User: The target is a bacterial phosphopantetheine adenylyltransferase: MKVLFPGSFDPFTEGHSNIVCRALRLFDSVVVAVGENSDKDCLFPASEREEQISRRYAGEPRVSVVRYSDMTVDCCRRNGCGAIVRGVRNARDLEYEQTVAAVNHRLAPEIDTLLFPADPALRDVSSTLERERLLHAANPGR

The starting minibinder is: MKVIKEEFPIDATDKDGNPITVVVEVRQPDDDPDGRRVYVRVKRPGEEPVLYDPDQVLREILQ

The two are predicted to dock like this:
Amino acid sequence: MKVLFPGSFDPFTEGHSNIVCRALRLFDSVVVAVGENSDKDCLFPASEREEQISRRYAGEPRVSVVRYSDMTVDCCRRNGCGAIVRGVRNARDLEYEQTVAAVNHRLAPEIDTLLFPADPALRDVSSTLERERLLHAANPGR
Amino acid sequence: MKVIKEEFPIDATDKDGNPITVVVEVRQPDDDPDGRRVYVRVKRPGEEPVLYDPDQVLREILQ
């Protein structure tokens, strides 16, 4: 079965790669789906975020990367994914993810959401810290 | 209340077959800076958005 891992990925972190790795233990392939509608505060355009992730998985044929701007469940159907996977870093994220999962399941009863508890050692590797690293690297003066 | 996190707008249908747009949001109460509460914002054409508890949307609004 293929699964979809949707998110803004601004940027894609070690926490995200851990989720992909764990999903590949259970499923045949993962489609990483970069949301184009995530918005105004992203560090890079969705196309650049997609390219960065694609380079990371260039040697892994079980991972593909797409962009999407429609509903997550439509992205699943378009890409032949039978499930959505998401990570949960803490209790505040859990309630949010349960609500999103419930709405998506109502819209597409054939698609379930699987929630992976984040590895505690990776929970503090936030997109904020990685954005600071990327801003420093992306803006070296040249 | 301040919006901390929101999902992409979701195009859906209410129980009467009318189109609606749904956004799942996390909001921070003004009187509890560590507080987090999940809401679902529902937009109907020509109307102001209305904020609901998730259970109300799932049970009473969303088709």

Where do they meet?

Advisor: Mainly along a target helix bearing Arg92, Tyr96, Thr99, Val100, Val103 and Arg106, which the binder covers with its strands, loops and helix. These structures and all binding outcomes are computational estimates, with nothing measured.

User: Characterise the predicted outcome of K5E, F8E and V24I together in the binder.

Advisor: Greatly impaired binding. In the parent, strand residues Lys5 and Val24 touch target Tyr96, while loop residue Phe8 rests against target Gly35, Asn37, Ser38 and Tyr68. The mutant cannot be placed reliably, so no single replacement can be blamed.

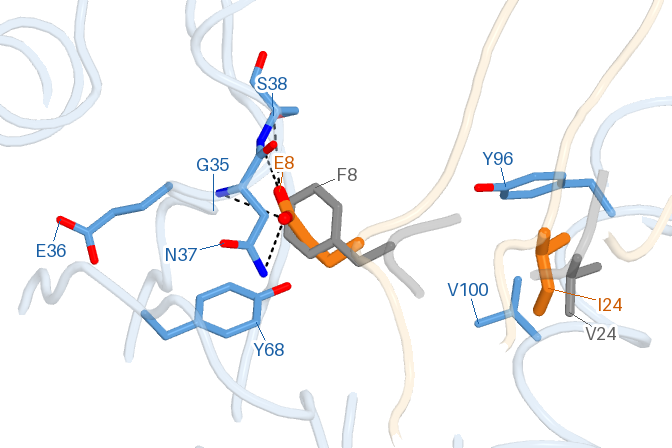
F8E and V24I near target Asn37, Tyr68 and Tyr96, with old side chains gray, new ones orange and target residues blue. In every panel, a dashed line is a polar contact in that particular model; the description keeps to bonds found in a majority of the models.

User: Gain, loss or no change from F8Q with D11T?

Advisor: A predicted gain, so this mutant becomes the parent. Gln8 keeps contact with target Asn37 and Tyr68 and adds a hydrogen bond to Tyr68, suggesting that an amide suits this polar patch. Strand residue 11 grazes target Met71 and, as threonine, Leu107 too. Either replacement could contribute.

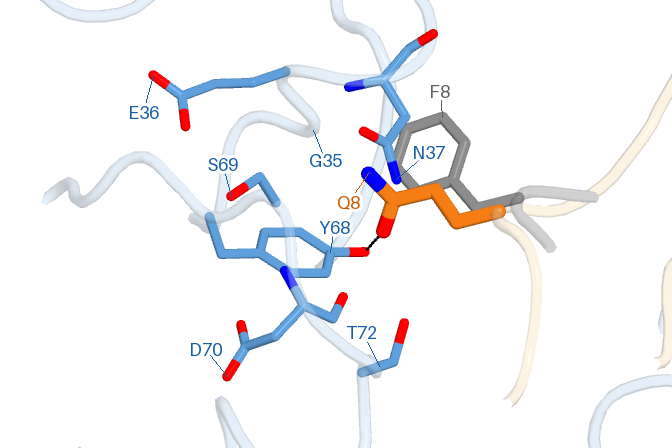
F8Q beside target Asn37 and Tyr68.

User: Up, down or flat: how does D34E with V38A affect binding?

Advisor: Far down, with no dependable pose predicted. Loop residue Asp34 only brushes target Arg92, whereas strand residue Val38 sits against target Glu95, Tyr96 and Thr99. Alanine may leave a gap there, though its effect is not isolated.

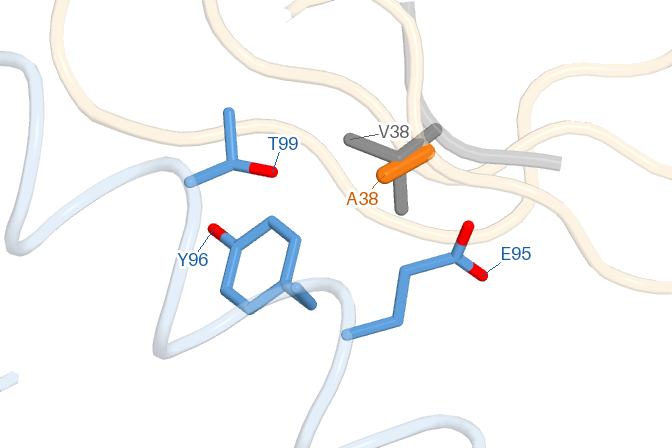
V38A facing target Glu95, Tyr96 and Thr99.

User: In what direction, if any, would L58I move binding?

Advisor: Steeply downward, by prediction. In the binder's helix, Leu58 touches target Ala102 and Val103, and its backbone hydrogen-bonds to Arg106. Ile58 keeps only Ala102, and binder Ile10 loses target Val103 and Leu107. Branching closer to the backbone probably spoils the fit.

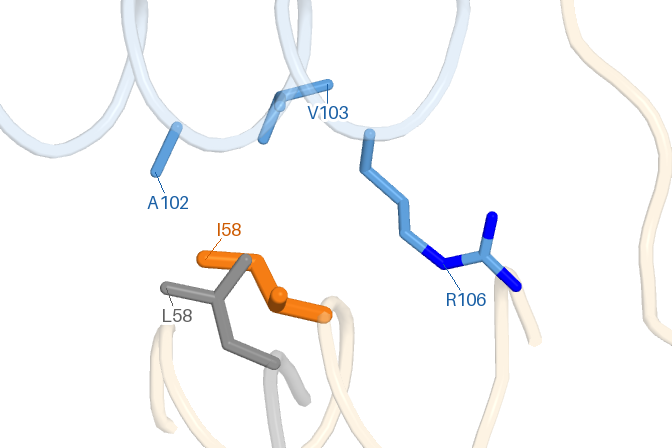
L58I near target Ala102, Val103 and Arg106.

User: Characterise the outcome of A12I, D34T and L62R.

Advisor: Severely impaired binding is predicted, and the pose is uncertain. Binder Ala12 and Asp34 scarcely reach the target, but Leu62, past the helix, lies against target Val103 and Arg106. Arginine there could trade hydrophobic contact for repulsion, although the other replacements may also matter.

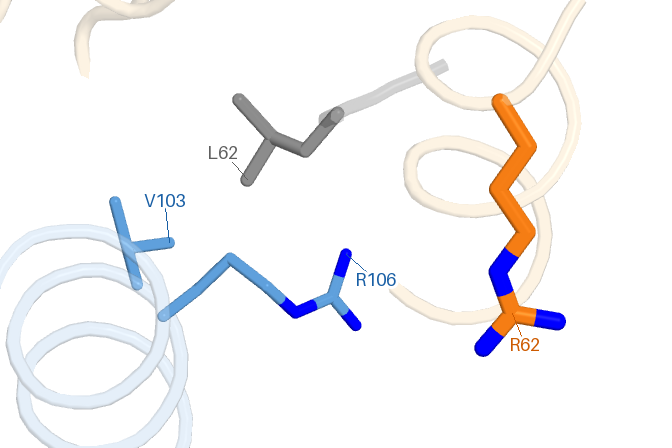
L62R near target Val103 and Arg106, with the mutant laid onto the parent's pose.

User: Gain, loss or no change from Q8E with V24I?

Advisor: A large predicted loss. Glu8 hydrogen-bonds to target Asn37 but gives up Tyr68. Ile24 adds target Val103 to valine's contacts with Tyr96, Thr99 and Val100. The acid may suit its patch poorly, or the larger side chain may crowd the helix; these replacements also appear together in the first mutant, so they cannot be separated.

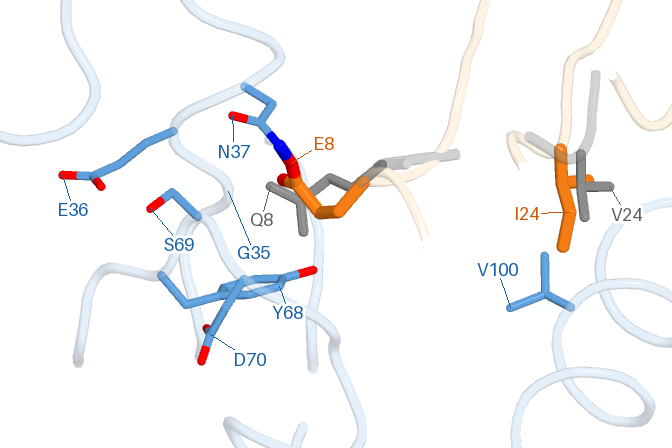
Q8E and V24I near target Asn37, Tyr68 and Val100.

User: Up, down or flat for V22L, E25Q and R36Q?

Advisor: Up, in the prediction, and all are carried forward. Binder Arg36, in a loop, puts a positive charge against target Arg92; Gln36 keeps the contact and hydrogen-bonds instead. Relieved repulsion is a plausible reason, though strand residues Leu22 and Gln25 also begin to brush target Val103 and Tyr96, respectively.

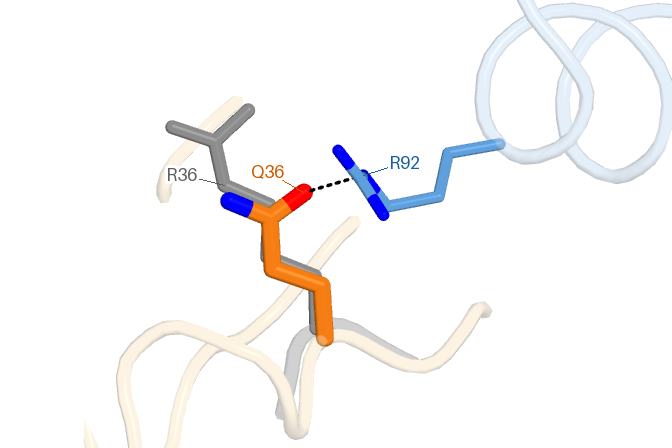
R36Q beside target Arg92.

User: In what direction, if any, would K5I move binding?

Advisor: Downward, as modelled. Although near target Arg86 and Arg89, the parent's Lys5 forms a salt bridge with target Asp93. Ile5 keeps the Tyr96 contact but cannot pair with an acid. Binder Glu7 gains a bridge to target Arg86 while leaving Val100, which apparently does not compensate.

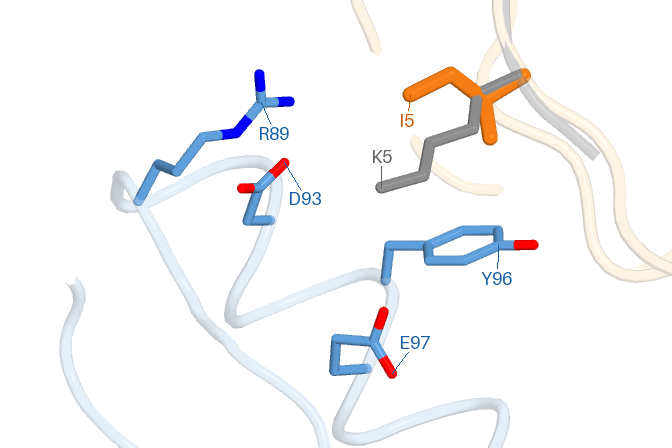
K5I among target Arg89, Asp93 and Tyr96.

User: Characterise the outcome of Q36K.

Advisor: Impaired binding is predicted. Lys36 still touches target Arg92, but the hydrogen bond disappears. Lysine's charged tip cannot accept one as glutamine's carbonyl can, which supports a neutral amide here.

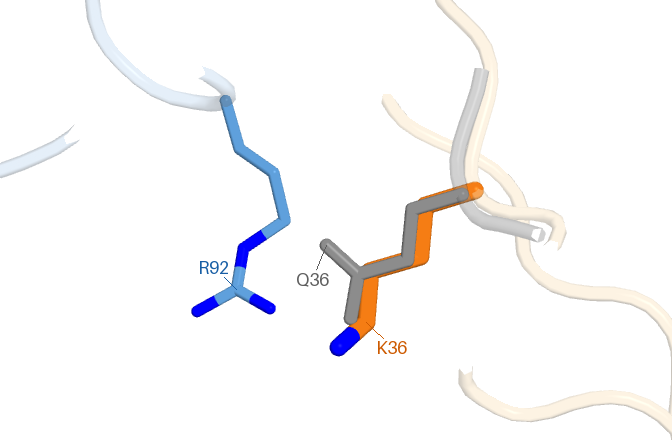
Q36K beside target Arg92.

User: Gain, loss or no change from A12M with Q36V?

Advisor: A heavy computed loss. On its strand, Met12 meets target Leu107 more fully than alanine, while Val36 touches target Arg92 without hydrogen bonding. Binder Leu22 gains target Val103, but Leu58 loses it, and Leu62 loses its packing with Arg106. Both the missing bond and the disturbed helix end could contribute.

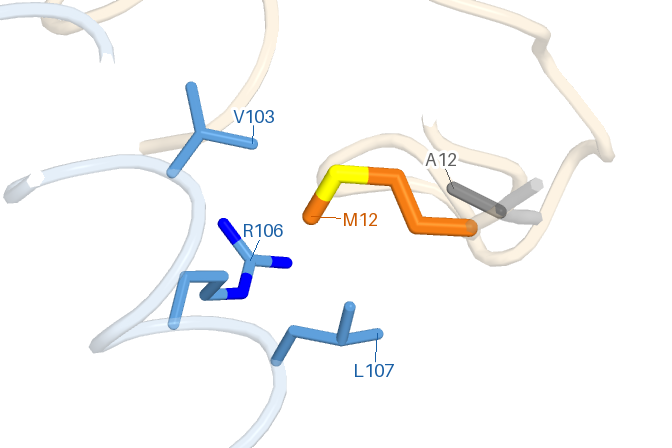
A12M near target Val103, Arg106 and Leu107.

User: Up, down or flat for E7Y?

Advisor: Predicted binding goes up, making this the parent. Loop residue Tyr7 retains the backbone hydrogen bond to target Tyr96 and the Val100 contact. It exchanges glutamate's side-chain bond to Tyr96 for bonds to target Thr72 and Asn104, suggesting that a ring with a polar tip fits well. Binder Gln8 also leaves target Asn37 and Tyr68 to touch Met71 and bond to the backbone of Asp70 and Thr72.

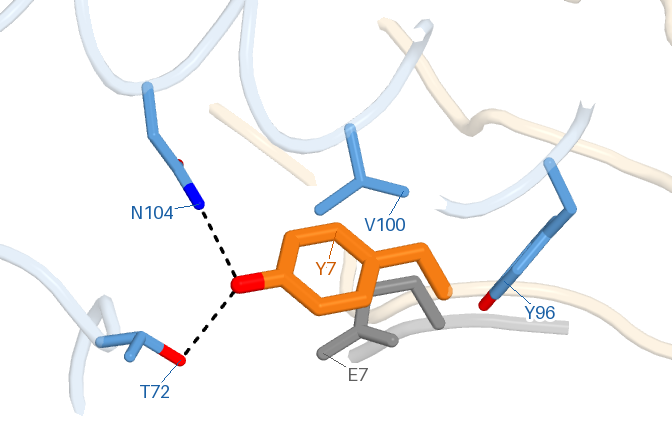
E7Y among target Thr72, Tyr96, Val100 and Asn104.

User: In what direction, if any, would V38P move binding?

Advisor: Sharply downward, with no trustworthy complex predicted. Proline lacks the backbone NH used in strand pairing, so it may distort the strand that holds binder Val38 against target Glu95, Tyr96 and Thr99.

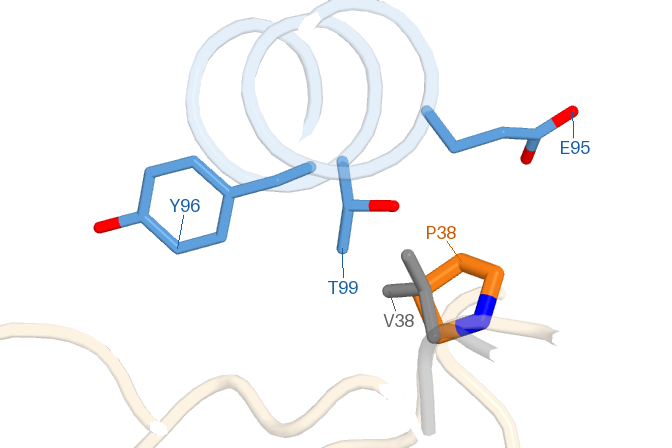
V38P facing target Glu95, Tyr96 and Thr99.

User: Characterise the outcome of V24G with K43E.

Advisor: Essentially unchanged predicted binding, so the parent stays. Gly24 gives up target Thr99 and Val100 and only skims Tyr96, while strand position 43 has no lasting target contact either way. These contacts do not explain the result. The binder adopts another pose, so Val24 may still matter in the parent's.

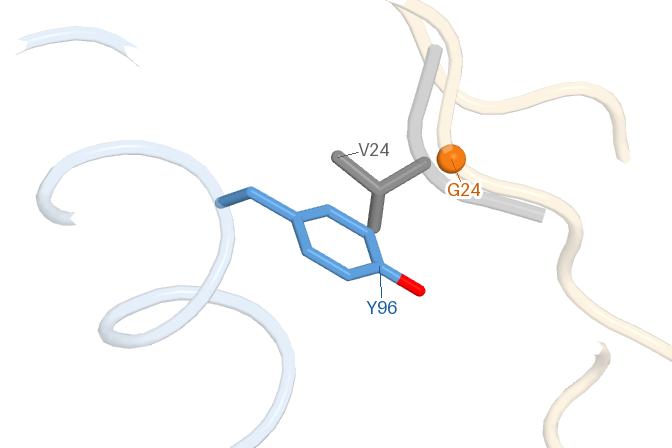
V24G near target Tyr96, with the parent laid onto the new pose.

User: Gain, loss or no change from K5R with Q36R?

Advisor: A predicted loss. Arg5 keeps the salt bridge to target Asp93 and adds Glu97, but Arg36 replaces the hydrogen bond to target Arg92 with like charges in proximity. Given Q36K, position 36 is the likelier cause, though K5R is not tested alone.

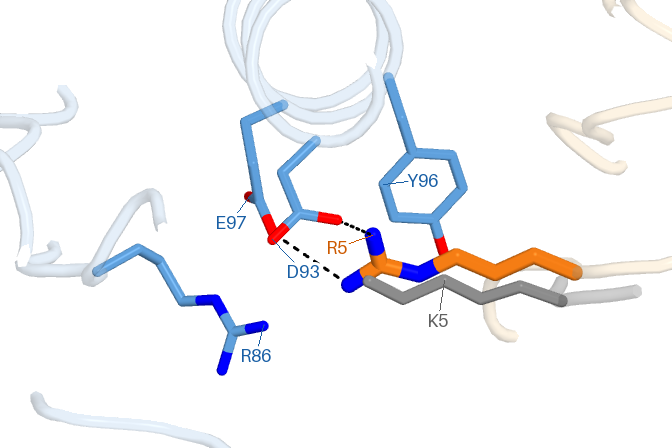
K5R among target Arg86, Asp93, Tyr96 and Glu97.

User: Up, down or flat for K5Y, V26F and P54L?

Advisor: Far down, as computed. Tyr5 trades target Asp93 and Tyr96 for Arg92. Strand residue Phe26 spreads from target Tyr96 to Arg92 and Glu95, and helix residue Leu54 from Thr99 to Ala102. The pose shifts, and binder Tyr7 loses its bonds to target Thr72 and Tyr96. The added bulk may displace well-placed contacts.

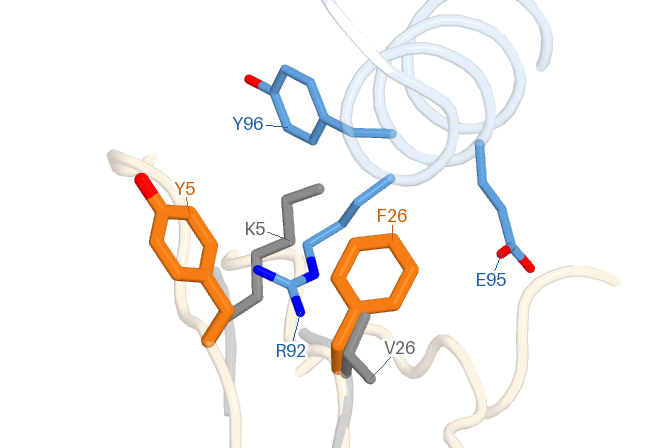
K5Y and V26F near target Arg92, Glu95 and Tyr96, with the parent laid onto the new pose.

User: In what direction, if any, would P54F, L58V and L62F move binding?

Advisor: Strongly downward, by prediction. The binder shifts: Phe54 moves from target Thr99 to Met71, Val100 and Val103, Val58 lands on Tyr96, Thr99 and Val100, and Phe62 on Thr99. Positions 58 and 62 abandon target Arg106, and binder Lys5 loses its salt bridge. This reshaped face seems unable to hold the parent's alignment.

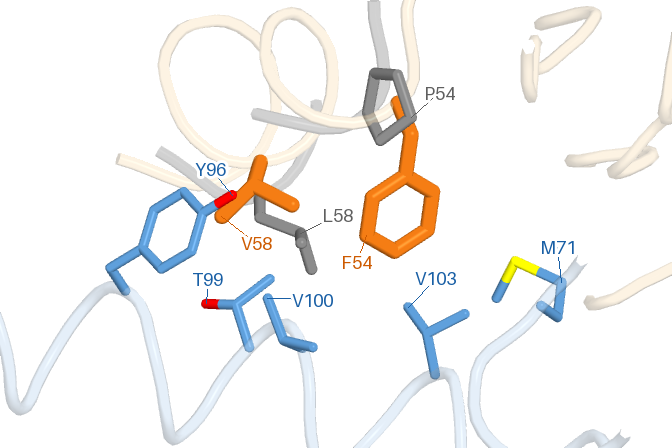
L58V and P54F near target Met71, Tyr96, Val100 and Val103, with the parent laid onto the new pose.

User: Characterise the outcome of I10Y.

Advisor: Impaired binding, as modelled. Strand residue Tyr10 keeps isoleucine's contacts with target Met71, Val103 and Leu107 and hydrogen-bonds to Asn104, but binder Tyr7 loses its own bond to Asn104. The tyrosines may compete for one partner.

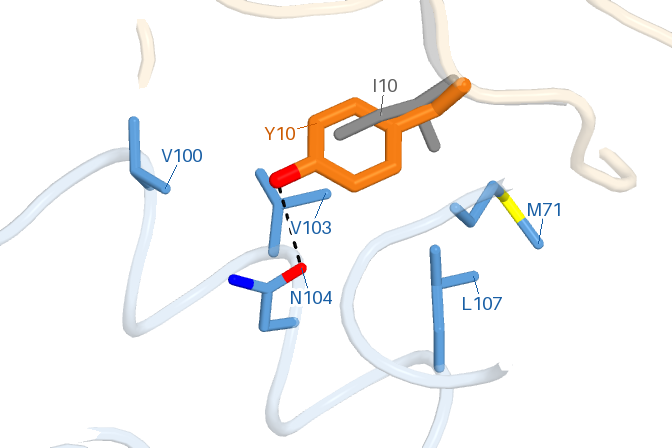
I10Y among target Met71, Val103, Asn104 and Leu107.

User: Gain, loss or no change from K5I, E6Y and P54Q?

Advisor: A large predicted loss, without a reliable pose. Isoleucine cannot keep the bridge to target Asp93, and is unfavourable alone in an earlier parent. Binder Glu6, on the same strand, lightly touches target Asp39 and Tyr96, and Pro54 meets Thr99; what their replacements contribute is unclear.

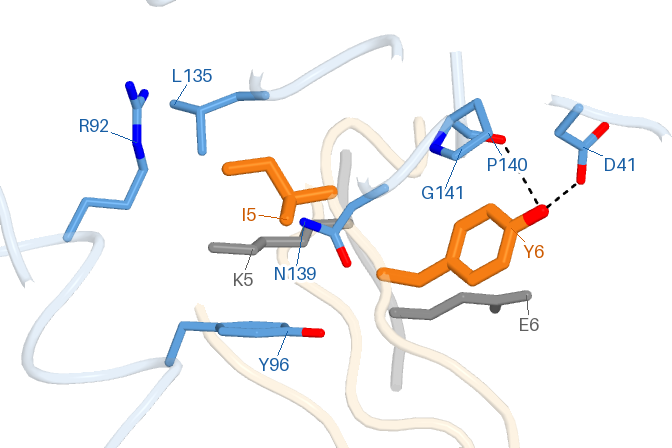
K5I and E6Y with target Asp41, Arg92 and Tyr96.

User: Which design comes out best, and what does this target want?

Advisor: The best carries E7Y, F8Q, D11T, V22L, E25Q and R36Q, with a confidently modelled interface and far better predicted binding than the start: MKVIKEYQPITATDKDGNPITLVVQVRQPDDDPDGQRVYVRVKRPGEEPVLYDPDQVLREILQ

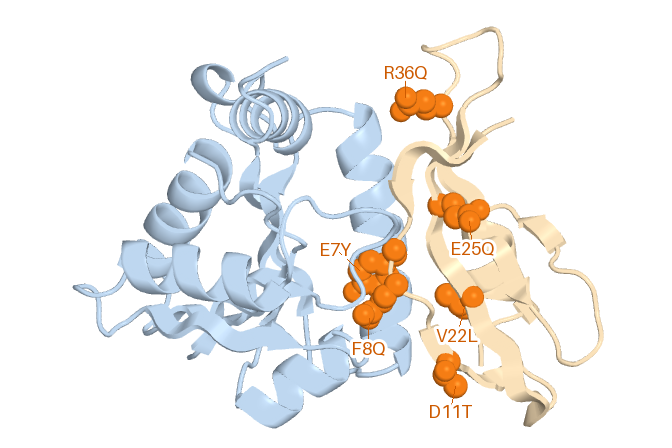
The final complex, with the target pale blue, the binder pale orange and side chains that differ from the start as orange spheres.

Advisor: The predictions favor modest hydrophobic side chains along the target's helix: binder Val24, Val26 and Val38 around target Tyr96, Pro54 at Thr99, and Ile10, Leu58 and Leu62 around Val103. Support is most direct for Ile10, Val38 and Leu58, where replacements are tested alone.

Around that core, they favor matched polar groups: binder Lys5 for target Asp93, Tyr7 for Thr72 and Asn104, Gln8 for the loop from Asp70 to Thr72, and Gln36 for Arg92. They disfavor a positive charge at binder position 36, removing the one at 5, isoleucine at 58, proline at 38 and tyrosine at 10. Combinations of bulkier side chains also fare poorly when their new contacts come at the expense of existing ones.